The starting design is a 74-residue helical minibinder that lays its second and third helices against the target, a four helix bundle protein from Persicimonas caeni.

Target sequence: MLGHEKLEVYGVALEFFALTSGTLEAIPRGHSKLKDQLDRASTSIMLNIAEGAGKRLPADKANFYTIARGSAFESAAVYDALQVRRLISDHDHEQGKWLLKRVVSMLNSMILNRVAQQ

Starting binder sequence: MREPFTRDDFDRAVRRLEGLSRDERRDALREIREELFERFDALGEAIPGGDPAARKEFDNIFDFLVEIYRLLLE

Co-folded model of the target and the binder:
Amino acid sequence: MLGHEKLEVYGVALEFFALTSGTLEAIPRGHSKLKDQLDRASTSIMLNIAEGAGKRLPADKANFYTIARGSAFESAAVYDALQVRRLISDHDHEQGKWLLKRVVSMLNSMILNRVAQQ
Amino acid sequence: MREPFTRDDFDRAVRRLEGLSRDERRDALREIREELFERFDALGEAIPGGDPAARKEFDNIFDFLVEIYRLLLE
Repeated sequence: MLGHEKLEVYGVALEFFALTSGTLEAIPRGHSKLKDQLDRASTSIMLNIAEGAGKRLPADKANFYTIARGSAFESAAVYDALQVRRLISDHDHEQGKWLLKRVVSMLNSMILNRVAQQ
Repeated sequence: MREPFTRDDFDRAVRRLEGLSRDERRDALREIREELFERFDALGEAIPGGDPAARKEFDNIFDFLVEIYRLLLE
């Protein structure tokens, strides 16, 4: 088992990615810019968590976790845009935002913990 | 013991962007984002079963940051 696979935040990010994969499939034909933004942002969360978990230096870990957090906020912004345009269900919007709040909360702790260890 | 960043504070900050050039608006949004992240970092980790006031501030700042990210996408 790789180091990032033991992290609770990675599991939550994976749940968000799975939800988002279904959400993207349900969006009507078109809207490619928003779909691409969400696909890239949601993927970036998982990849940057995994990258940070593999780093040896606390500052390097914090840098990648900070990138993942930004991608989580970008994903949330796209979820809001999709809801305003009535392209996703209220349920998927609520679930996506809830998962993203959990990801951000855990990343905040992981970022602060690395900085505070100076 | 900083005062919470309220919806009124956020709305006021965003209103100041009116009339700015595209580059000035982007820079101002990034400054607001950095201040919001500083406050976010001061809250620390999520607070399951924690202080209701801290949870409310986390939710507010989360929402404000999402709005900033949306405005930066435009």

The target's Phe73 sits in the middle of the site, surrounded by the binder's Phe37 and Phe40 from helix 2 and Phe62, Leu65, Val66 and Tyr69 from helix 3. Salt bridges flank this hydrophobic cluster, joining binder Asp41 to target Arg69 and binder Asp59 to target Lys101. All structures and shifts in binding described here come from computation, and none has been checked by experiment. Each round alters the parent sequence, meaning the best design so far, and is judged against it.

The first round puts valine in place of Gly44 on the binder's helix 2, and predicted binding is about the same. Glycine only grazes the target's Asn108 and Leu112, whereas valine rests against both. The added contact brings no clear benefit, so the parent sequence keeps glycine.

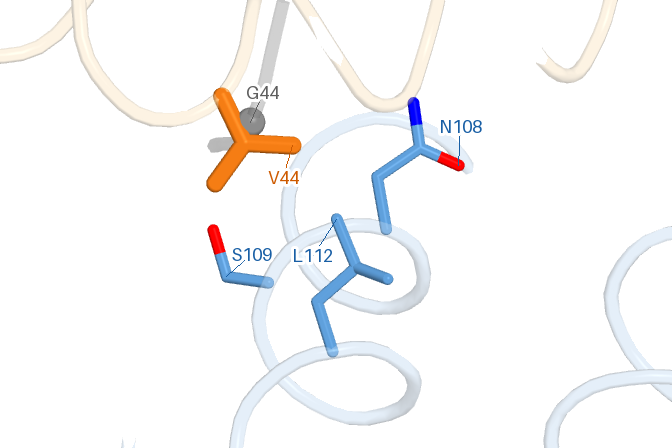
Valine (orange, new) in place of Gly44 (gray, old), with target Asn108, Ser109 and Leu112 in blue. Dashes in these pictures mark polar contacts in a single prediction; the discussion ignores those that don't recur across predictions.

With threonine in place of Leu36, also on helix 2, the design is expected to be a stronger binder. Neither residue makes steady contact with the target. Elsewhere, binder Leu73 gains contact with target Val78 while binder Tyr69 loses target Gly70, which suggests an indirect effect on how the helices settle. Thr36 is carried forward.

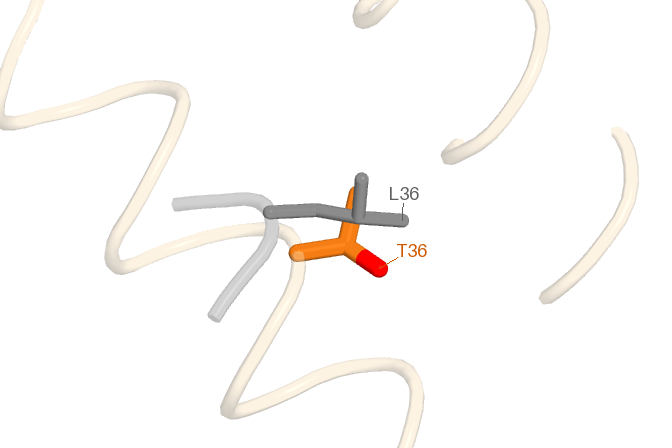
Threonine in place of Leu36, with no target residue near enough to draw.

Arginine in place of Asp41, together with histidine in place of Glu45, is predicted to diminish binding sharply. Arg41 still lies against target Leu112, but the salt bridge to target Arg69 is gone. Position 45, a turn along helix 2, only brushes the target before and after. A positive charge near Arg69 is a plausible cause, though the changes are not tested separately. Both are discarded.

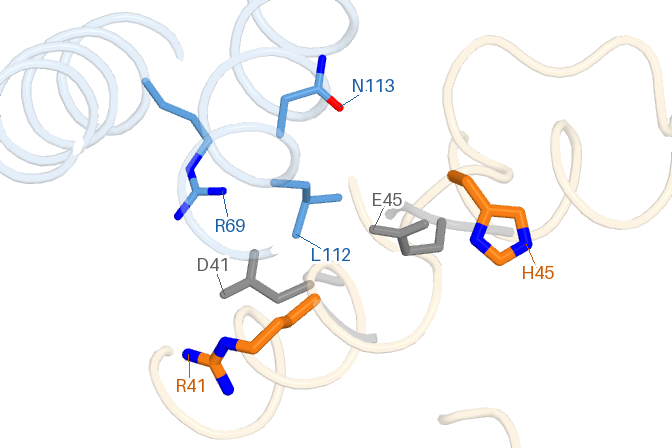
Arginine in place of Asp41 and histidine in place of Glu45, with target Arg69, Leu112 and Asn113.

On helix 3, glutamine in place of Phe62 is expected to make a much weaker binder. The phenylalanine ring touches the target's Phe73, Leu100, Lys101 and Val104, while glutamine reaches only Phe73. The binder's Asp59 also loses its salt bridge. A polar amide probably covers this largely nonpolar surface poorly, and Phe62 stays.

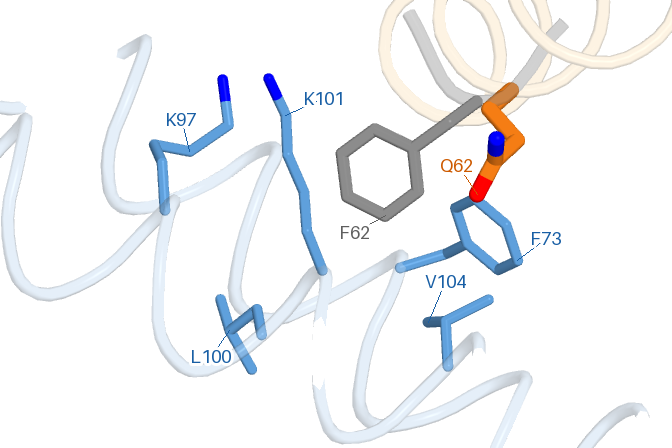
Glutamine in place of Phe62, with target Phe73, Lys97, Leu100, Lys101 and Val104.

Tyrosine in place of Phe58, on the same helix, is predicted to boost binding. Phenylalanine lies against the target's Lys101, Val104 and Ser105, whereas tyrosine, with its added hydroxyl, forms a hydrogen bond to target Asn108. That bond appears to outweigh the lost packing and the loss of the salt bridge from binder Asp59 to target Lys101. Tyr58 joins Thr36 in the parent sequence.

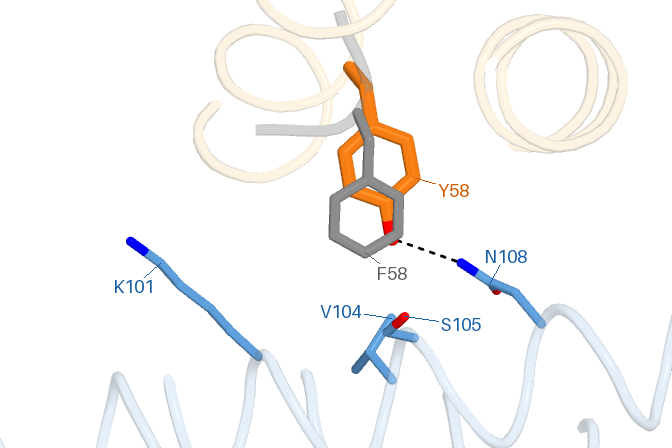
Tyrosine in place of Phe58, with target Lys101, Val104, Ser105 and Asn108.

The next round combines tyrosine in place of Asp41 with leucine in place of Phe62, and the result is expected to be a far weaker binder. The changes remove both the charge that pairs with target Arg69 and the ring that covers target Phe73, Lys101 and Val104. This variant cannot be placed reliably on the target, so its new contacts are unknown. Neither change is kept.

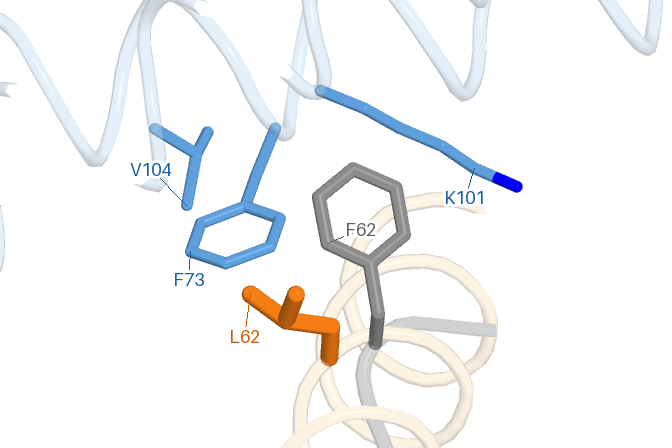
Leucine in place of Phe62, with target Phe73, Lys101 and Val104.

Serine in place of Glu38 leaves predicted binding essentially unchanged. This helix 2 position has no lasting contact with the target in either form, which may be why losing both length and charge matters so little. The parent sequence retains glutamate.

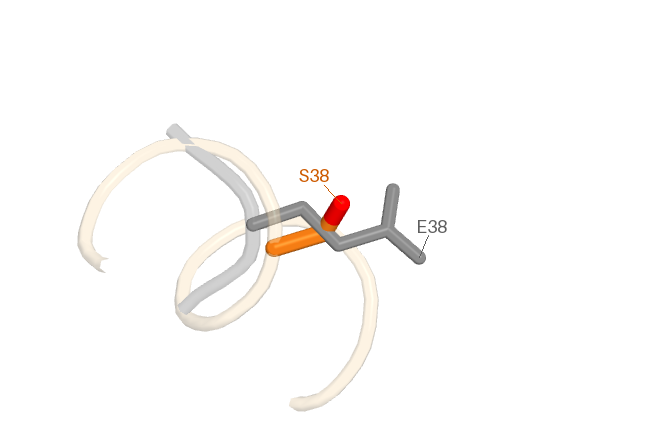
Serine in place of Glu38, with no target residue within drawing range.

With leucine in place of Glu45, the design is expected to bind about as well as the parent sequence. Both side chains lean on target Leu112. Glutamate's methylene groups may already supply what nonpolar contact is useful here, and leucine is not adopted.

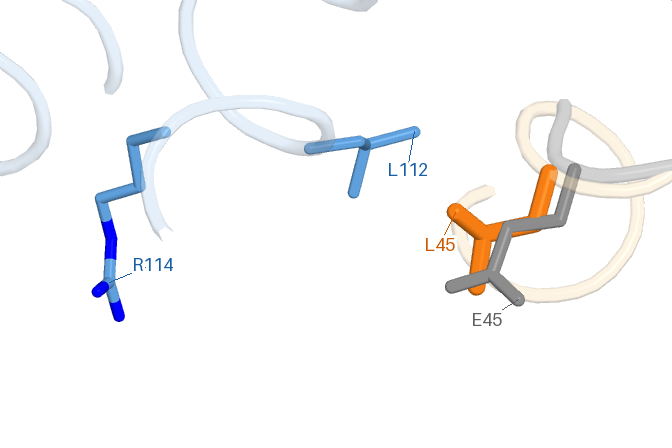
Leucine in place of Glu45, with target Leu112 and Arg114.

Tyrosine in place of Phe37 and serine in place of Asp41 are together predicted to diminish binding greatly. Tyrosine preserves the ring's contacts with target Arg69 and Phe73, but the short, neutral serine only skims Arg69 and cannot form a salt bridge. That loss is a likely cause, even though binder Asp59 pairs with target Lys101 again. A cost from the tyrosine cannot be excluded, and both changes are dropped.

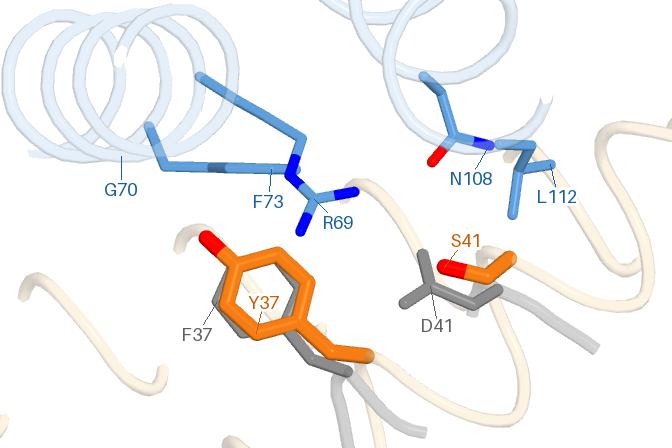
Tyrosine in place of Phe37 and serine in place of Asp41, with target Arg69, Phe73, Asn108 and Leu112.

A design with alanine in place of Phe40 and tyrosine in place of Arg70 is expected to be a much weaker binder. Phe40 spans the target's Phe73, Val104 and Asn108, none of which alanine steadily reaches. Binder position 70, on helix 3, touches target Ala77 either way. The binder also shifts on the target, and its Tyr58 trades the hydrogen bond with Asn108 for one to the backbone of target Lys101. The gap left by Phe40 may drive this movement, but the round does not isolate it. The parent sequence stands.

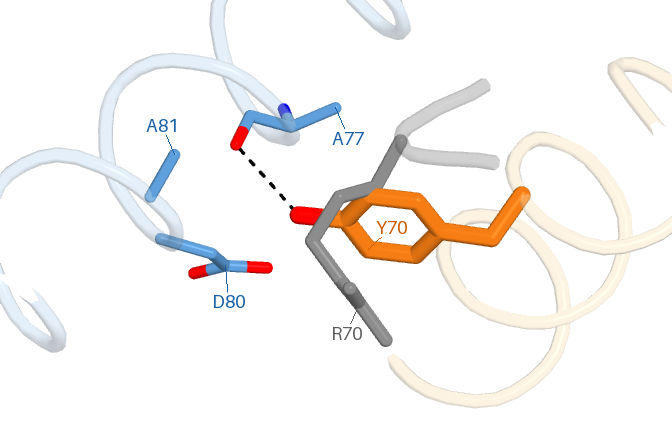
Tyrosine in place of Arg70, with target Ala77, Asp80 and Ala81.

Leucine in place of Phe62, now on its own, is predicted to diminish binding. Leucine holds on to target Lys101 but loses Phe73 and Val104. Since glutamine also fares poorly here, the position seems to need the reach of a broad ring as well as hydrophobicity. Phe62 is retained.

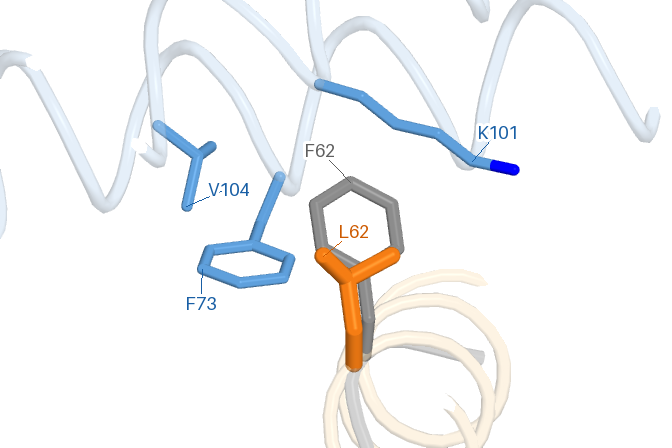
Leucine in place of Phe62, beside target Phe73, Lys101 and Val104.

Phenylalanine in place of Leu65, on helix 3, is expected to give a far weaker binder. Both residues meet target Phe73, but binder Val66 now loses that ring and binder Arg70 loses target Ala77. The binder's Tyr58 also leaves target Asn108 to bond with the target backbone. The bulkier side chain may crowd the cluster and displace its neighbours, and the change is set aside.

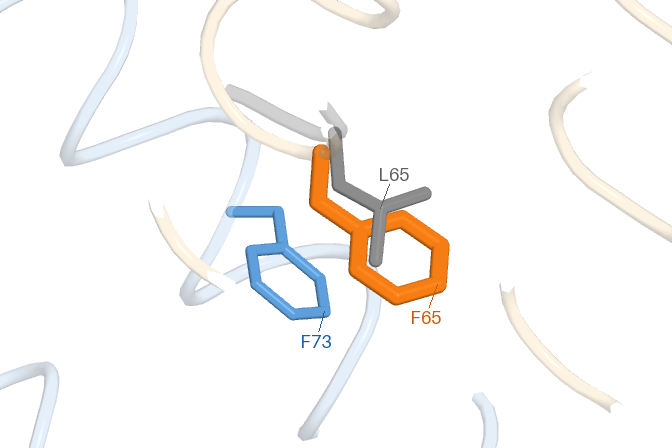
Phenylalanine in place of Leu65, with target Phe73.

Pairing isoleucine in place of Tyr58 with methionine in place of Leu65 is predicted to diminish binding severely. Isoleucine has no hydroxyl to offer target Asn108 and makes no steady contact at all. Methionine still meets target Phe73, although binder Val66 and Arg70 again lose their respective contacts with Phe73 and Ala77. Either change could contribute, and neither is carried forward.

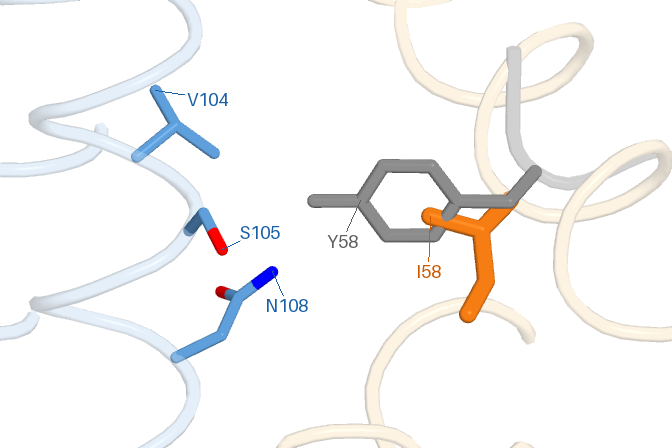
Isoleucine in place of Tyr58, with target Val104, Ser105 and Asn108.

Valine in place of Gly44 returns alongside alanine in place of Pro48, and the pair is predicted to boost binding. Valine settles against target Asn108, and alanine lightly touches target Leu112 where proline had no steady contact. Glycine and proline both tend to destabilize helices, so replacing them may also firm up this end of helix 2. Valine alone made little difference in an earlier parent sequence and alanine is untested alone, so the credit belongs to the pair. Both are kept.

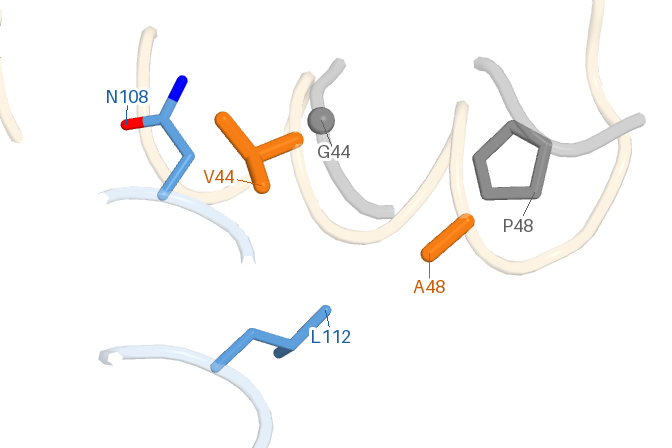
Valine in place of Gly44 and alanine in place of Pro48, with target Asn108 and Leu112.

With alanine in place of Phe37, the design is expected to be a weaker binder. The ring lies against target Arg69 and Phe73, and a methyl group maintains neither contact. An aromatic face suits both an arginine and another ring, which probably explains the loss. Phe37 stays.

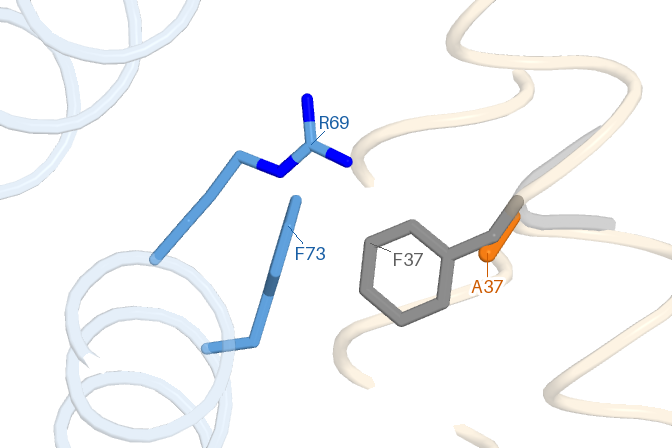
Alanine in place of Phe37, with target Arg69 and Phe73.

Isoleucine in place of Leu65 has no appreciable effect on predicted binding. It meets target Phe73 as leucine does, suggesting that different branching is tolerated when size and aliphatic character are preserved. The parent sequence keeps leucine.

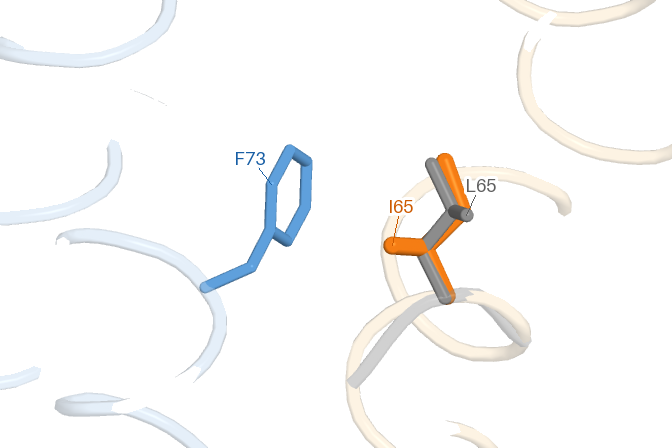
Isoleucine in place of Leu65, with target Phe73.

Tryptophan in place of Phe40 is predicted to diminish binding steeply. It keeps contact with the target's Phe73, Val104 and Asn108 but loses Arg69, while binder Val44 gains target Leu112. These modest differences do not explain so large an effect, though the bigger ring may fit the space poorly. The change is rejected.

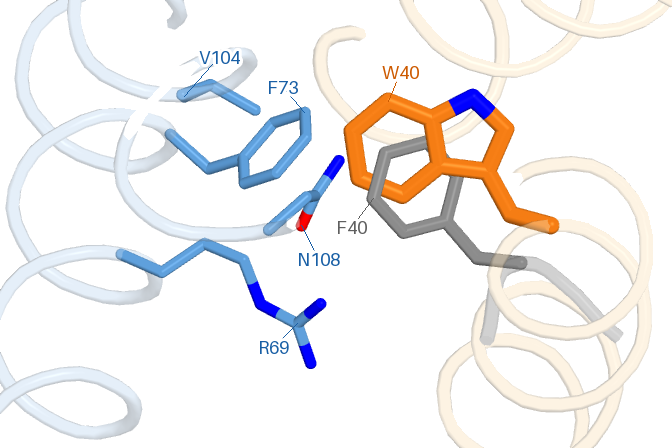
Tryptophan in place of Phe40, with target Arg69, Phe73, Val104 and Asn108.

Glutamine in place of Asp41 is expected to yield a weaker binder. The salt bridge to target Arg69 becomes a hydrogen bond, and binder Phe37 loses its contact with that arginine. Here position 41 changes alone, supporting the inference that its negative charge matters. Aspartate remains.

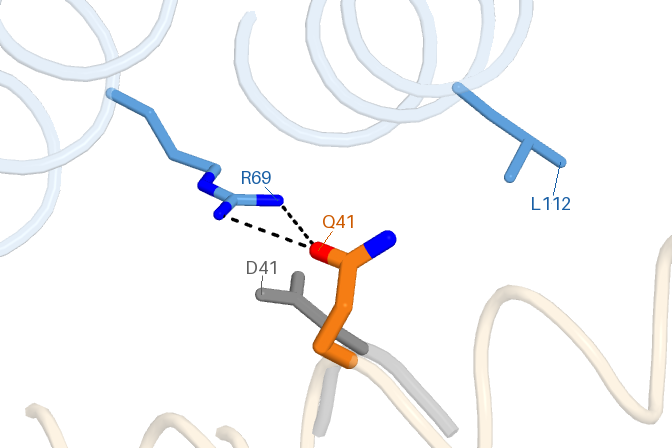
Glutamine in place of Asp41, with target Arg69 and Leu112.

Phenylalanine in place of Leu65, tried now in the parent sequence carrying Val44 and Ala48, is again predicted to diminish binding greatly. Contact with target Phe73 persists and binder Val44 gains target Leu112, but the earlier contact losses do not recur. They therefore cannot be the whole explanation, and a poor fit for the ring remains only an inference. Leucine is kept.

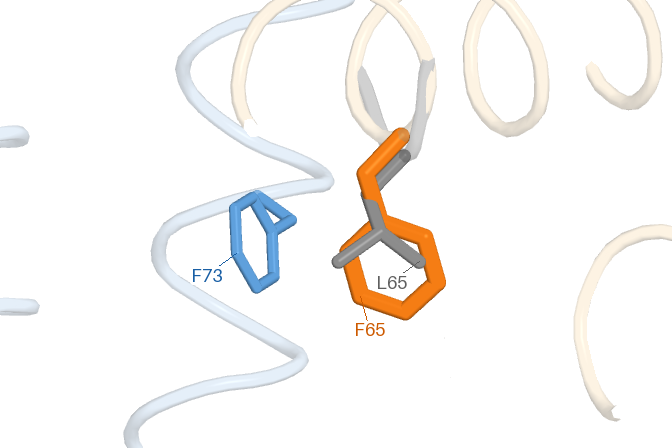
Phenylalanine in place of Leu65, beside target Phe73.

The best design overall has threonine in place of Leu36, valine in place of Gly44, alanine in place of Pro48 and tyrosine in place of Phe58. Its interface is modelled with confidence, and it is expected to be a much stronger binder than the starting design.

Final binder sequence: MREPFTRDDFDRAVRRLEGLSRDERRDALREIREETFERFDALVEAIAGGDPAARKEYDNIFDFLVEIYRLLLE

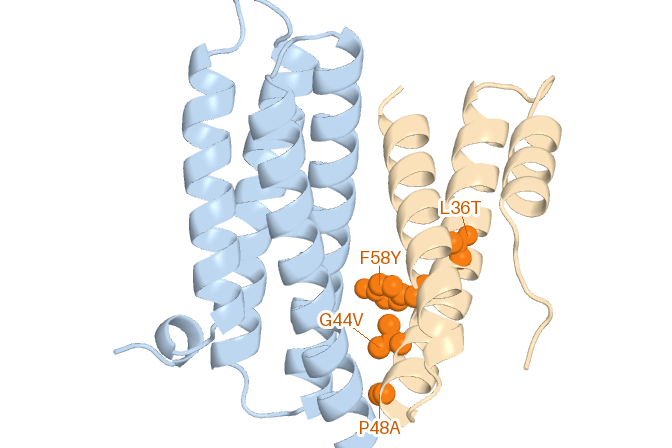
The final complex, with the target in pale blue, the binder in pale orange and the side chains that differ from the start as orange spheres.

Against this target, the predictions favor a closely fitted hydrophobic cluster around its Phe73. On the binder, that means phenylalanine at positions 37, 40 and 62 and leucine or isoleucine at 65, with Val66, Tyr69 and Leu73 adding contacts that no change tests directly. Beside the cluster, they favor aspartate at 41 to pair with target Arg69 and tyrosine at 58 to hydrogen-bond with target Asn108. Helix 2 does better with Thr36 and with Val44 and Ala48 together, while positions 38 and 45 appear more tolerant. The changes to avoid are those that remove the negative charge at 41, shrink the rings at 37 or 62, or put a bulkier aromatic side chain at 40 or 65.